The target was the multicopper oxidase mco from Streptomyces sp. ADI95-16.

Target sequence: MTRQSKDASTVPAQLRALPALPEATNVRDMKLSFSPSGEEFAINDKTFDPNRIDTQIKEGTTEIWRITNADPAETPFGPVNHTFHMHLVPFRVLDRDGKPPLPGENGLKDTVLVRPGETVRVQATFSGYRGRYMYHCHLQEHSDIGMMAQMEIV

Starting minibinder sequence: QSMRELRRRIERYSERVLRWIDENGGPSREEIRRRIREIAEEYPARDALPFLKMGMLYVVMRHLAQ

Folding the sequences together gives this model.
Amino acid sequence: MTRQSKDASTVPAQLRALPALPEATNVRDMKLSFSPSGEEFAINDKTFDPNRIDTQIKEGTTEIWRITNADPAETPFGPVNHTFHMHLVPFRVLDRDGKPPLPGENGLKDTVLVRPGETVRVQATFSGYRGRYMYHCHLQEHSDIGMMAQMEIV
Amino acid sequence: QSMRELRRRIERYSERVLRWIDENGGPSREEIRRRIREIAEEYPARDALPFLKMGMLYVVMRHLAQ
């Protein structure tokens, strides 16, 4: 039977510890905003196109993505928040505007909040996932209006 | 323009778009964007147009998702 240990100090932290990620070999910028025309949402000023690969990634590499919400903090409907979601490939949140991640952002994630004007850095290893996958704002209206892109892991 | 005034304008313009959608049997998203543009362009301040169009699209698409 297991020996007794303190609840908060030793065993849970060790059980939640993640292995060190490999060093990143590439850094990419991902700007989340409505398009310049105001008619769609976009990533890097491009709205979703099912026939376009927006990001090509070499399988087995580790990358840092710098995700910036360039939409306004003040609108008639409140701040324009975005959440960044990546299919299948988990990521670790490194920082938020150079500061530690928010509470609850530690560990491997598939989604992260990016508030207006913030830049959040995430790190992912693209191993075991060859093929085409999507990344998008996880707010349904925003992805439906075009804040979605395709990556291909080759 | 105050944020309250802009919100009311977005809501009123969006109501016109939603009525047009009902009258036209479920138009495509491209047709909806065109109608949004046409109505938003009635607003005199040119620099507000991208914001108006985004707000109207948000309101209309949220309504249609119900």
């Amino acid at each position: 039977m297991t020996r007794q240990s303190k609840d908060a100090s030793t065993v849970p932290a060790q059980l939640r510890a993640l292995p060190a990620l490999p060093e990143a070999t590439n850094v990419r910028d991902m700007k989340l905003s409505f398009s310049p025309s105001g008619e769609e949402f976009a990533i890097n000023d491009k709205t979703f196109d099912p026939n376009r690969i927006d990001t090509q990634i070499k399988e087995g590499t580790t990358e840092i993505w710098r995700i910036t919400n360039a939409d306004p903090a003040e609108t008639p409907f409140g701040p324009v928040n975005h959440t960044f979601h990546m299919h299948l490939v988990p990521f670790r949140v490194l920082d938020r505007d150079g500061k530690p991640p928010l509470p609850g952002e530690n560990g491997l994630k598939d989604t992260v909040l990016v508030r207006p004007g913030e830049t959040v850095r995430v790190q992912a290893t693209f191993s075991g996932y060859r093929g085409r996958y999507m990344y998008h704002c996880h707010l349904q209206e925003h992805s439906d209006i075009g804040m979605m892109a395709q990556m291909e892991i080759v | 323009q105050s944020m309250r005034e802009l919100r009311r304008r977005i809501e009123r313009y969006s109501e016109r778009v939603l009525r047009w959608i009902d009258e036209n049997g479920g138009p495509s998203r491209e047709e909806i964007r065109r109608r949004i543009r046409e109505i938003a362009e009635e607003y005199p301040a040119r620099d507000a147009l991208p914001f108006l169009k985004m707000g109207m699209l948000y309101v209309v698409m949220r309504h249609l998702a119900q």

All structures and changes in binding described here were computed predictions rather than measurements.

Following M54R, the complex showed impaired predicted binding relative to the starting design, which served as the initial template. Met54, in the binder's third helix, had rested against target Phe34 and formed a backbone hydrogen bond with Gly38. The mutant could not be placed reliably on the target, but a charged side chain was plausibly ill suited to this aromatic contact.

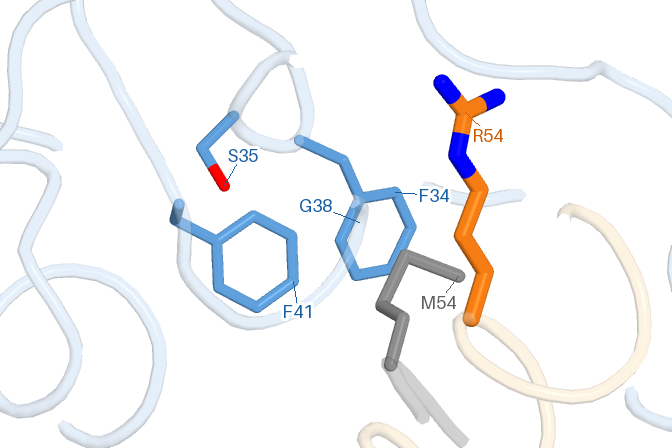
M54R beside target Phe34, Gly38 and Phe41, with the old side chain in gray, the new one in orange and target residues in blue. Only one of the repeated predictions is pictured each time, with dashes for its possible hydrogen bonds; the text follows the consensus of the predictions, so the two can differ.

Against the template, R37K with F51S likely lost on binding. Binder Arg37, in the second helix, had formed a salt bridge with target Glu39, while binder Phe51, in the third, had covered Pro76. Lysine preserved the charge, whereas serine gave up a large nonpolar surface. The binding position became uncertain, however, and the two effects could not be separated.

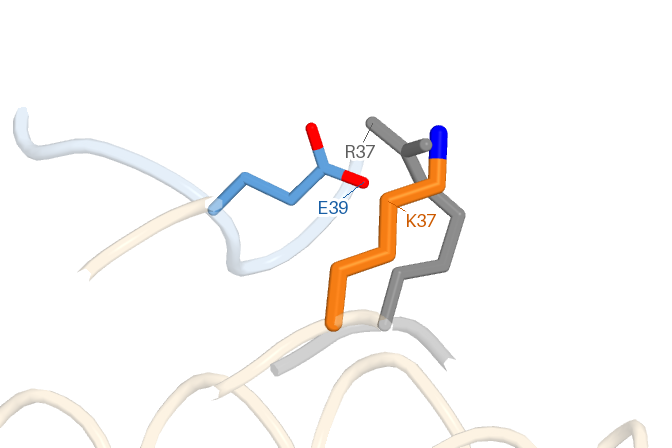
R37K beside target Glu39.

G55W and Y58I in the binder's third helix, when compared with the template, produced much tighter predicted binding. Gly55 had only grazed target Phe77, but tryptophan lay against Thr75, Phe77 and Val80. Tyr58 had made marginal contact with target Glu141 and His142, whereas isoleucine met Phe41. Binder Glu11, Pro50 and Arg62 also gained contacts with Phe77, Ser37 and Glu141, respectively. Fuller nonpolar packing probably explained the gain, although neither replacement could be credited alone. Both were carried into the new template.

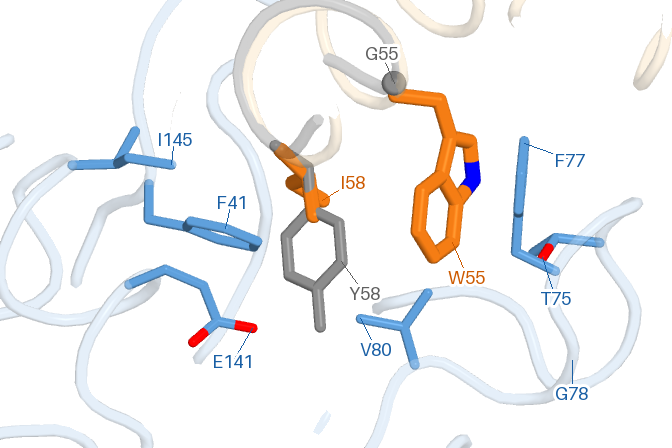
G55W and Y58I among target Phe41, Thr75, Phe77, Val80 and Glu141.

For R7I, the prediction was that binding fell sharply. Arg7, in the binder's first helix, had lain along target Pro76 and Phe77 and donated a hydrogen bond to the Pro76 backbone. The mutant had no dependable bound arrangement, perhaps because isoleucine offered neither the reach nor the hydrogen-bond donor of arginine.

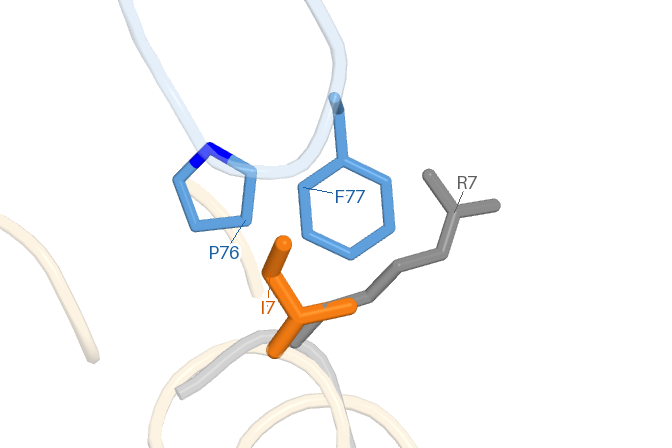
R7I overlaid on the template pose beside target Pro76 and Phe77.

There was reason to expect that M3E made binding weaker. Met3, near the start of the binder's first helix, had touched target Thr75 and Pro76. Glutamate retained only Pro76, and binder Val59 lost contact with Phe77. A carboxylate was presumably a poorer cover for this loop than the nonpolar methionine.

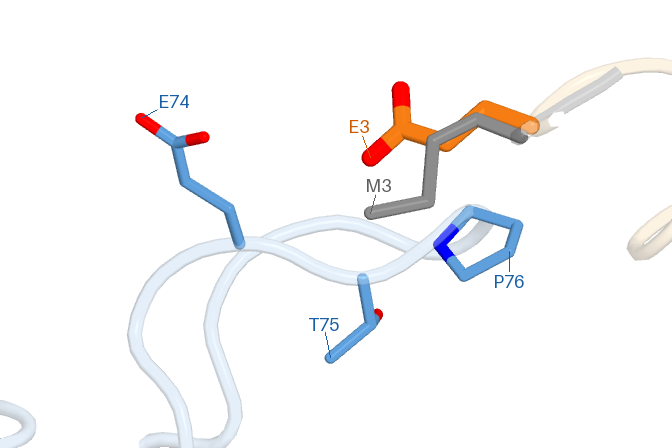
M3E beside target Glu74, Thr75 and Pro76.

Per the model, L6Y probably impaired recognition of the target severely. Leu6, also in the binder's first helix, had sat against target Pro76. The mutant's placement was unresolved, so crowding by the larger phenolic ring remained only a possible explanation.

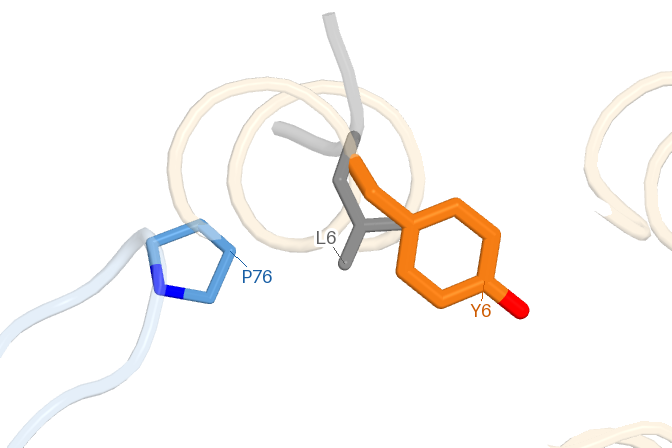
L6Y overlaid on the template pose beside target Pro76.

Following M3I and E11W, the complex showed greatly impaired predicted binding. Binder Met3 and Glu11 had contacted the same target loop, the former at Thr75 and Pro76 and the latter at Phe77. No reliable complex emerged to distinguish the effect of branching at position 3 from that of bulk at position 11.

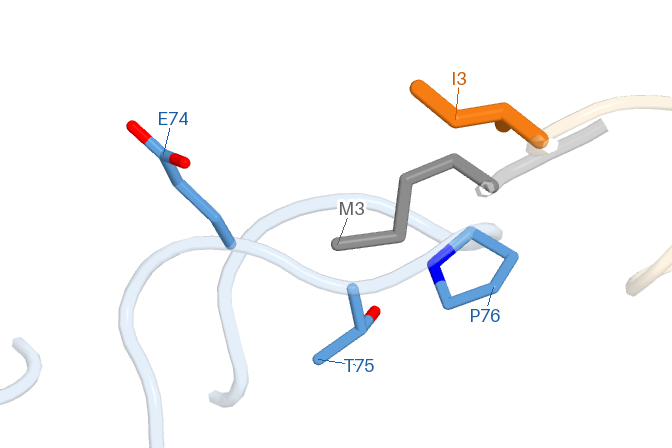
M3I beside target Glu74, Thr75 and Pro76.

Against the template, R7T with F51L likely lost on binding by a wide margin. Threonine was probably too short to reproduce the hydrogen bond from binder Arg7 to target Pro76, and leucine offered less surface than binder Phe51 had presented to Thr75 and Pro76. The mutant's position was uncertain. The outcome agreed with that of R7I, although F51L may also have contributed.

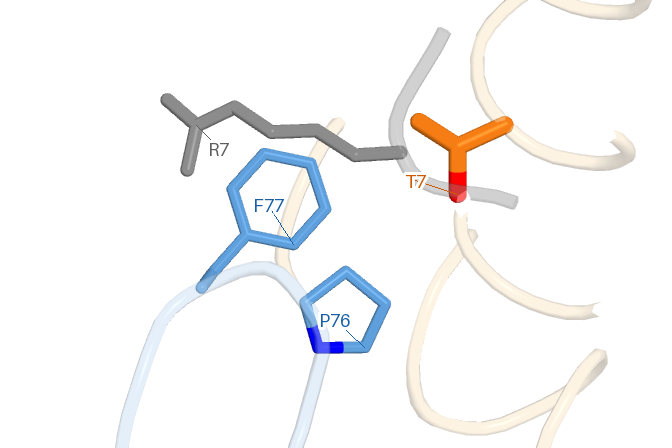
R7T overlaid on the template pose beside target Pro76 and Phe77.

E11R and L57S in the binder, when compared with the template, produced looser predicted binding. Arg11 scarcely reached target Phe77, which glutamate had contacted, and Ser57, in the third helix, only brushed Glu39 and Ile145, where leucine had packed against Ile145. Binder Arg33 exchanged its hydrogen bond to the Glu39 backbone for a salt bridge with Glu40, and binder Arg62 left Glu141. The new ion pair apparently did not compensate for the lost packing.

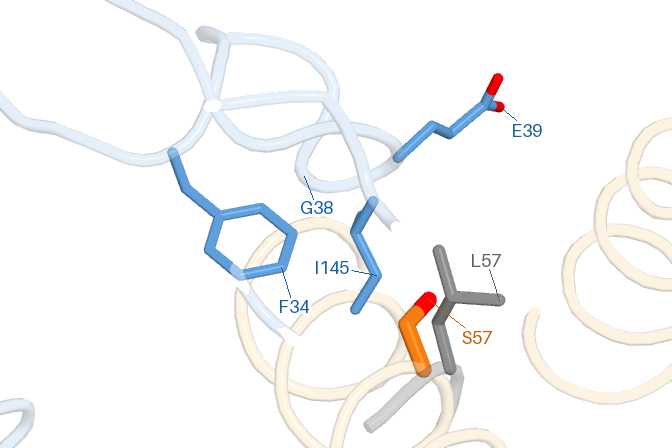
L57S beside target Phe34, Glu39 and Ile145.

For L57Y, the prediction was that binding dropped steeply. The replacement put a large ring with a hydroxyl group where binder Leu57 had met target Ile145, and the model could not settle on a bound arrangement. Together with the serine mutant, this suggested that the site suited a medium-sized aliphatic residue.

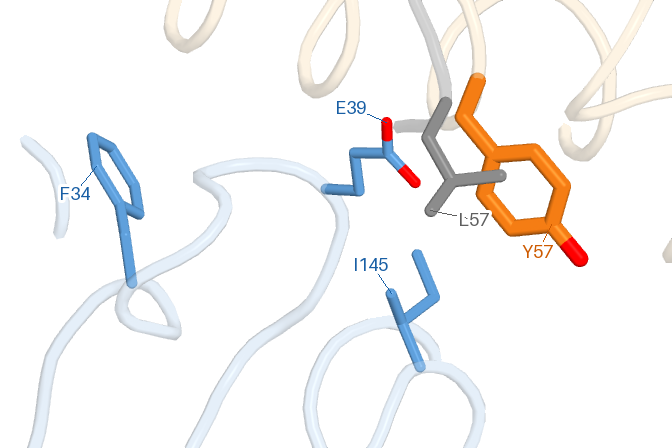
L57Y beside target Phe34, Glu39 and Ile145.

There was reason to expect that E11P made binding much weaker. Binder Glu11 had leaned on target Phe77, and the mutant had no well-defined position on the target. Proline lacks the amide hydrogen needed within a helix, so it may have distorted the first helix in addition to removing that contact.

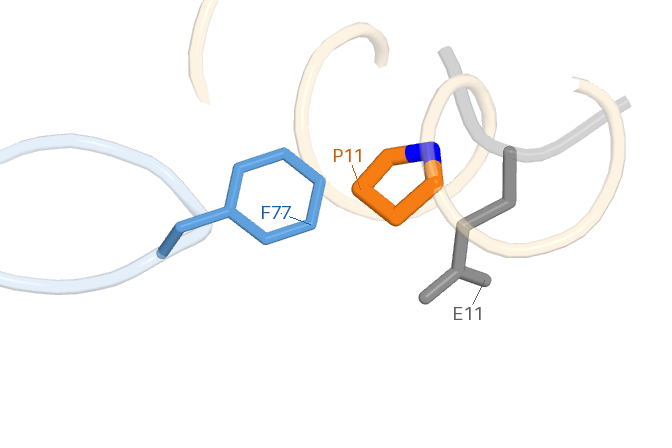
E11P overlaid on the template pose beside target Phe77.

Per the model, R33E probably impaired recognition of the target. Arg33, in the binder's second helix, had hydrogen-bonded to the backbone of target Glu39, whereas glutamate made no persistent contact. The salt bridge from binder Arg37 to Glu39 also disappeared, as did the contacts of Pro50 with target Ser37 and of Phe51 with target Thr75, although binder Met54 gained Glu39 and Glu40. Repulsion from these two acidic residues may have shifted the interface.

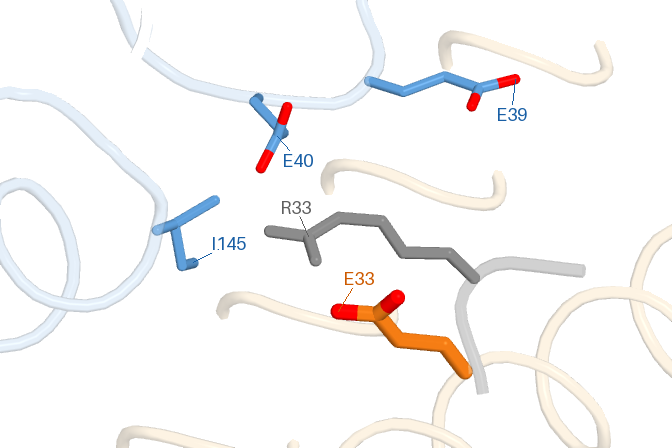
R33E beside target Glu39 and Glu40.

Following L57I and V59S, the complex showed greatly impaired predicted binding. Binder Ile57 kept the contact with target Ile145 and added Glu39, but Ser59 gave up the contact that valine had made with Phe77. The loss of nonpolar surface or a poorer fit of the branched isoleucine in the helix could have contributed, but the contacts alone did not explain so large a decline.

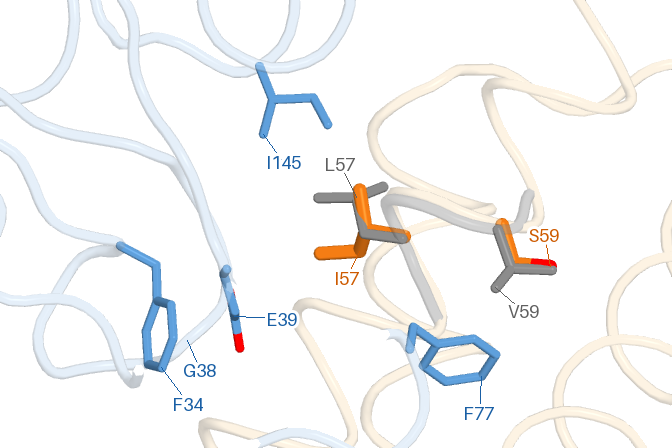
L57I and V59S among target Glu39, Phe77 and Ile145.

Against the template, P50V likely lost heavily on binding. Pro50, early in the binder's third helix, had rested on target Ser37. The mutant could not be positioned with confidence, possibly because the rigid proline ring had shaped the backbone next to this target loop.

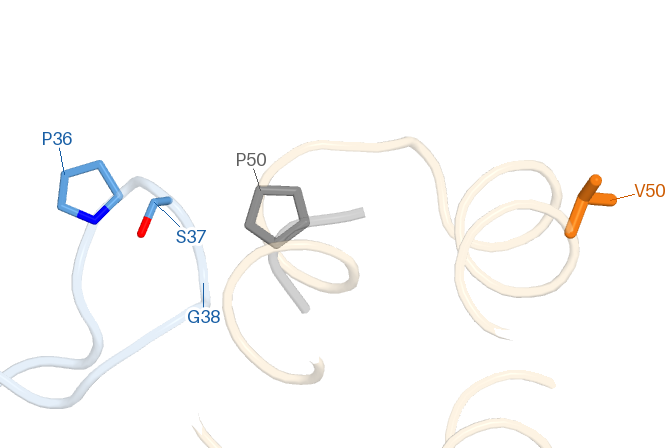
P50V overlaid on the template pose beside target Pro36, Ser37 and Gly38.

M54I in the binder, when compared with the template, produced tighter predicted binding. Isoleucine preserved the contact with target Phe34 and the backbone hydrogen bond with Gly38, and added packing against Gly38, Glu40 and Phe41. Binder Met3 gained target Glu74, while Glu11 and Val59 lost target Phe77, and Trp55 lost target Thr75. The compact, branched side chain seemed to fill its site well enough to outweigh these losses, and the mutant became the template.

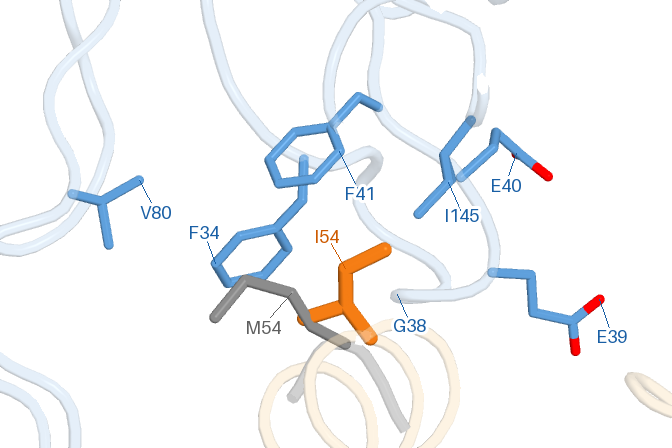
M54I among target Phe34, Gly38, Glu40 and Phe41.

For F51M, the prediction was that binding rose. Methionine contacted target Thr75 and Pro76, as phenylalanine had, so the visible differences lay elsewhere. Binder Trp55 regained Thr75 and formed a hydrogen bond with it, and binder Ile10 reached Pro76. The flexible side chain may have allowed its neighbors to settle closer to the loop. This replacement was also kept in the template.

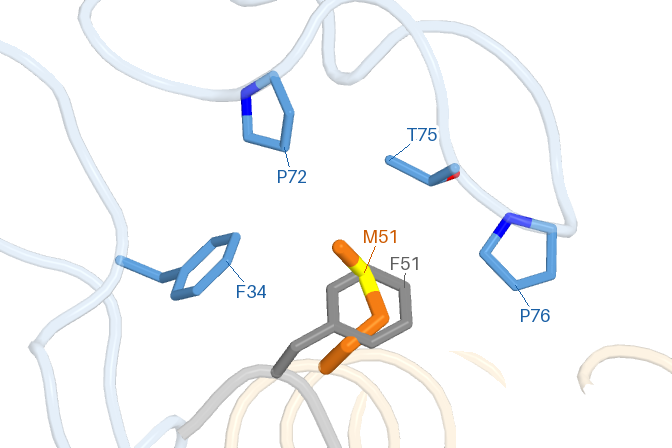
F51M beside target Pro72, Thr75 and Pro76.

There was reason to expect that M3W with I54N made binding much weaker. Binder Trp3 touched target Thr75 and Pro76, as methionine had. Binder Asn54 lost Glu40 but retained Phe34, Gly38 and Phe41, and even added a hydrogen bond to the Gly38 backbone. Burying a polar amide between aromatic rings may have been costly, consistent with M54R, although an effect of the tryptophan could not be excluded.

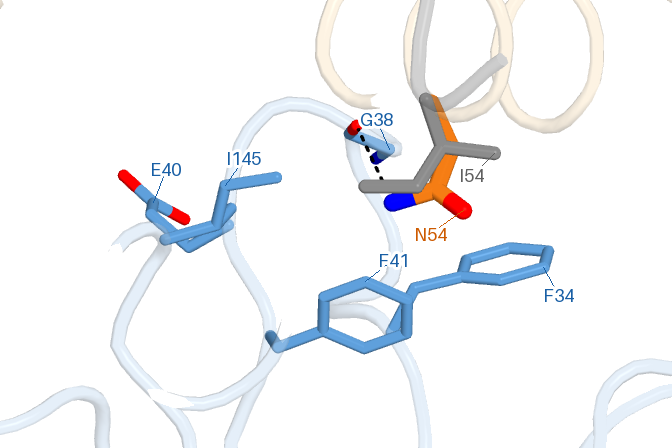
I54N among target Phe34, Gly38, Glu40 and Phe41.

Per the model, R33L with I58E probably impaired recognition of the target severely. Binder Leu33 touched target Glu39 but could not supply the hydrogen bond made by arginine. Binder Glu58 gave up the packing of isoleucine against Phe41 and, despite a hydrogen bond to His142, brought its negative charge close to Glu141. Binder Arg62 also lost Glu141. Both replacements plausibly contributed, and the template was left unchanged.

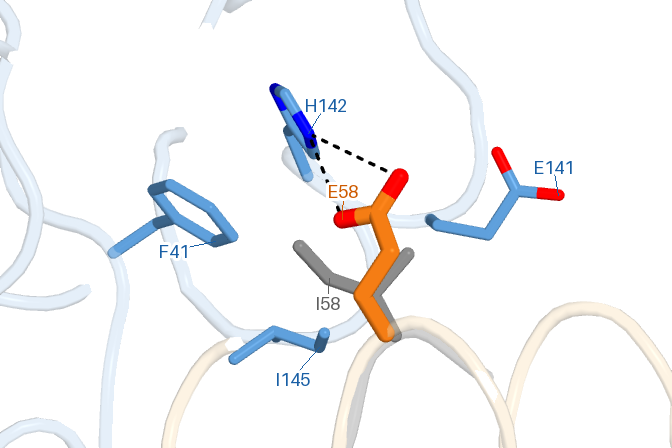
I58E among target Phe41, Glu141 and His142.

The best design overall therefore carried F51M, M54I, G55W and Y58I, all in the third helix. Its interface was modelled with confidence, and its predicted binding was far stronger than that of the starting design.

Final minibinder sequence: QSMRELRRRIERYSERVLRWIDENGGPSREEIRRRIREIAEEYPARDALPMLKIWMLIVVMRHLAQ

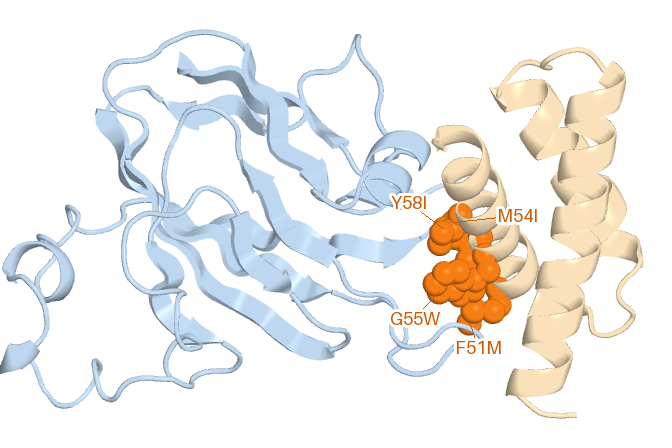
The final complex, with the target in pale blue, the binder in pale orange and side chains that differ from the start as orange spheres.

Taken together, the predictions favored a nonpolar center on the binder's third helix: isoleucine at positions 54 and 58 against target Phe41, with Ile54 also meeting Phe34, and leucine at position 57 against Ile145. The target loop from Thr75 to Phe77 was best served by flexible methionines at binder positions 3 and 51, leucine at 6, a large tryptophan at 55 and an arginine at 7 able to reach the Pro76 backbone. At the edges, the favored design kept Pro50 beside target Ser37 and presented basic residues to acidic ones, with Arg33, Arg37 and Lys53 at Glu39 and Arg62 at Glu141.

The predictions disfavored charged or polar side chains at the nonpolar contacts, acidic residues near target Glu39, Glu40 or Glu141, tyrosine at binder positions 6 and 57, and proline within the first helix. An added hydrogen bond or salt bridge did not rescue mutants that had also given up nonpolar packing.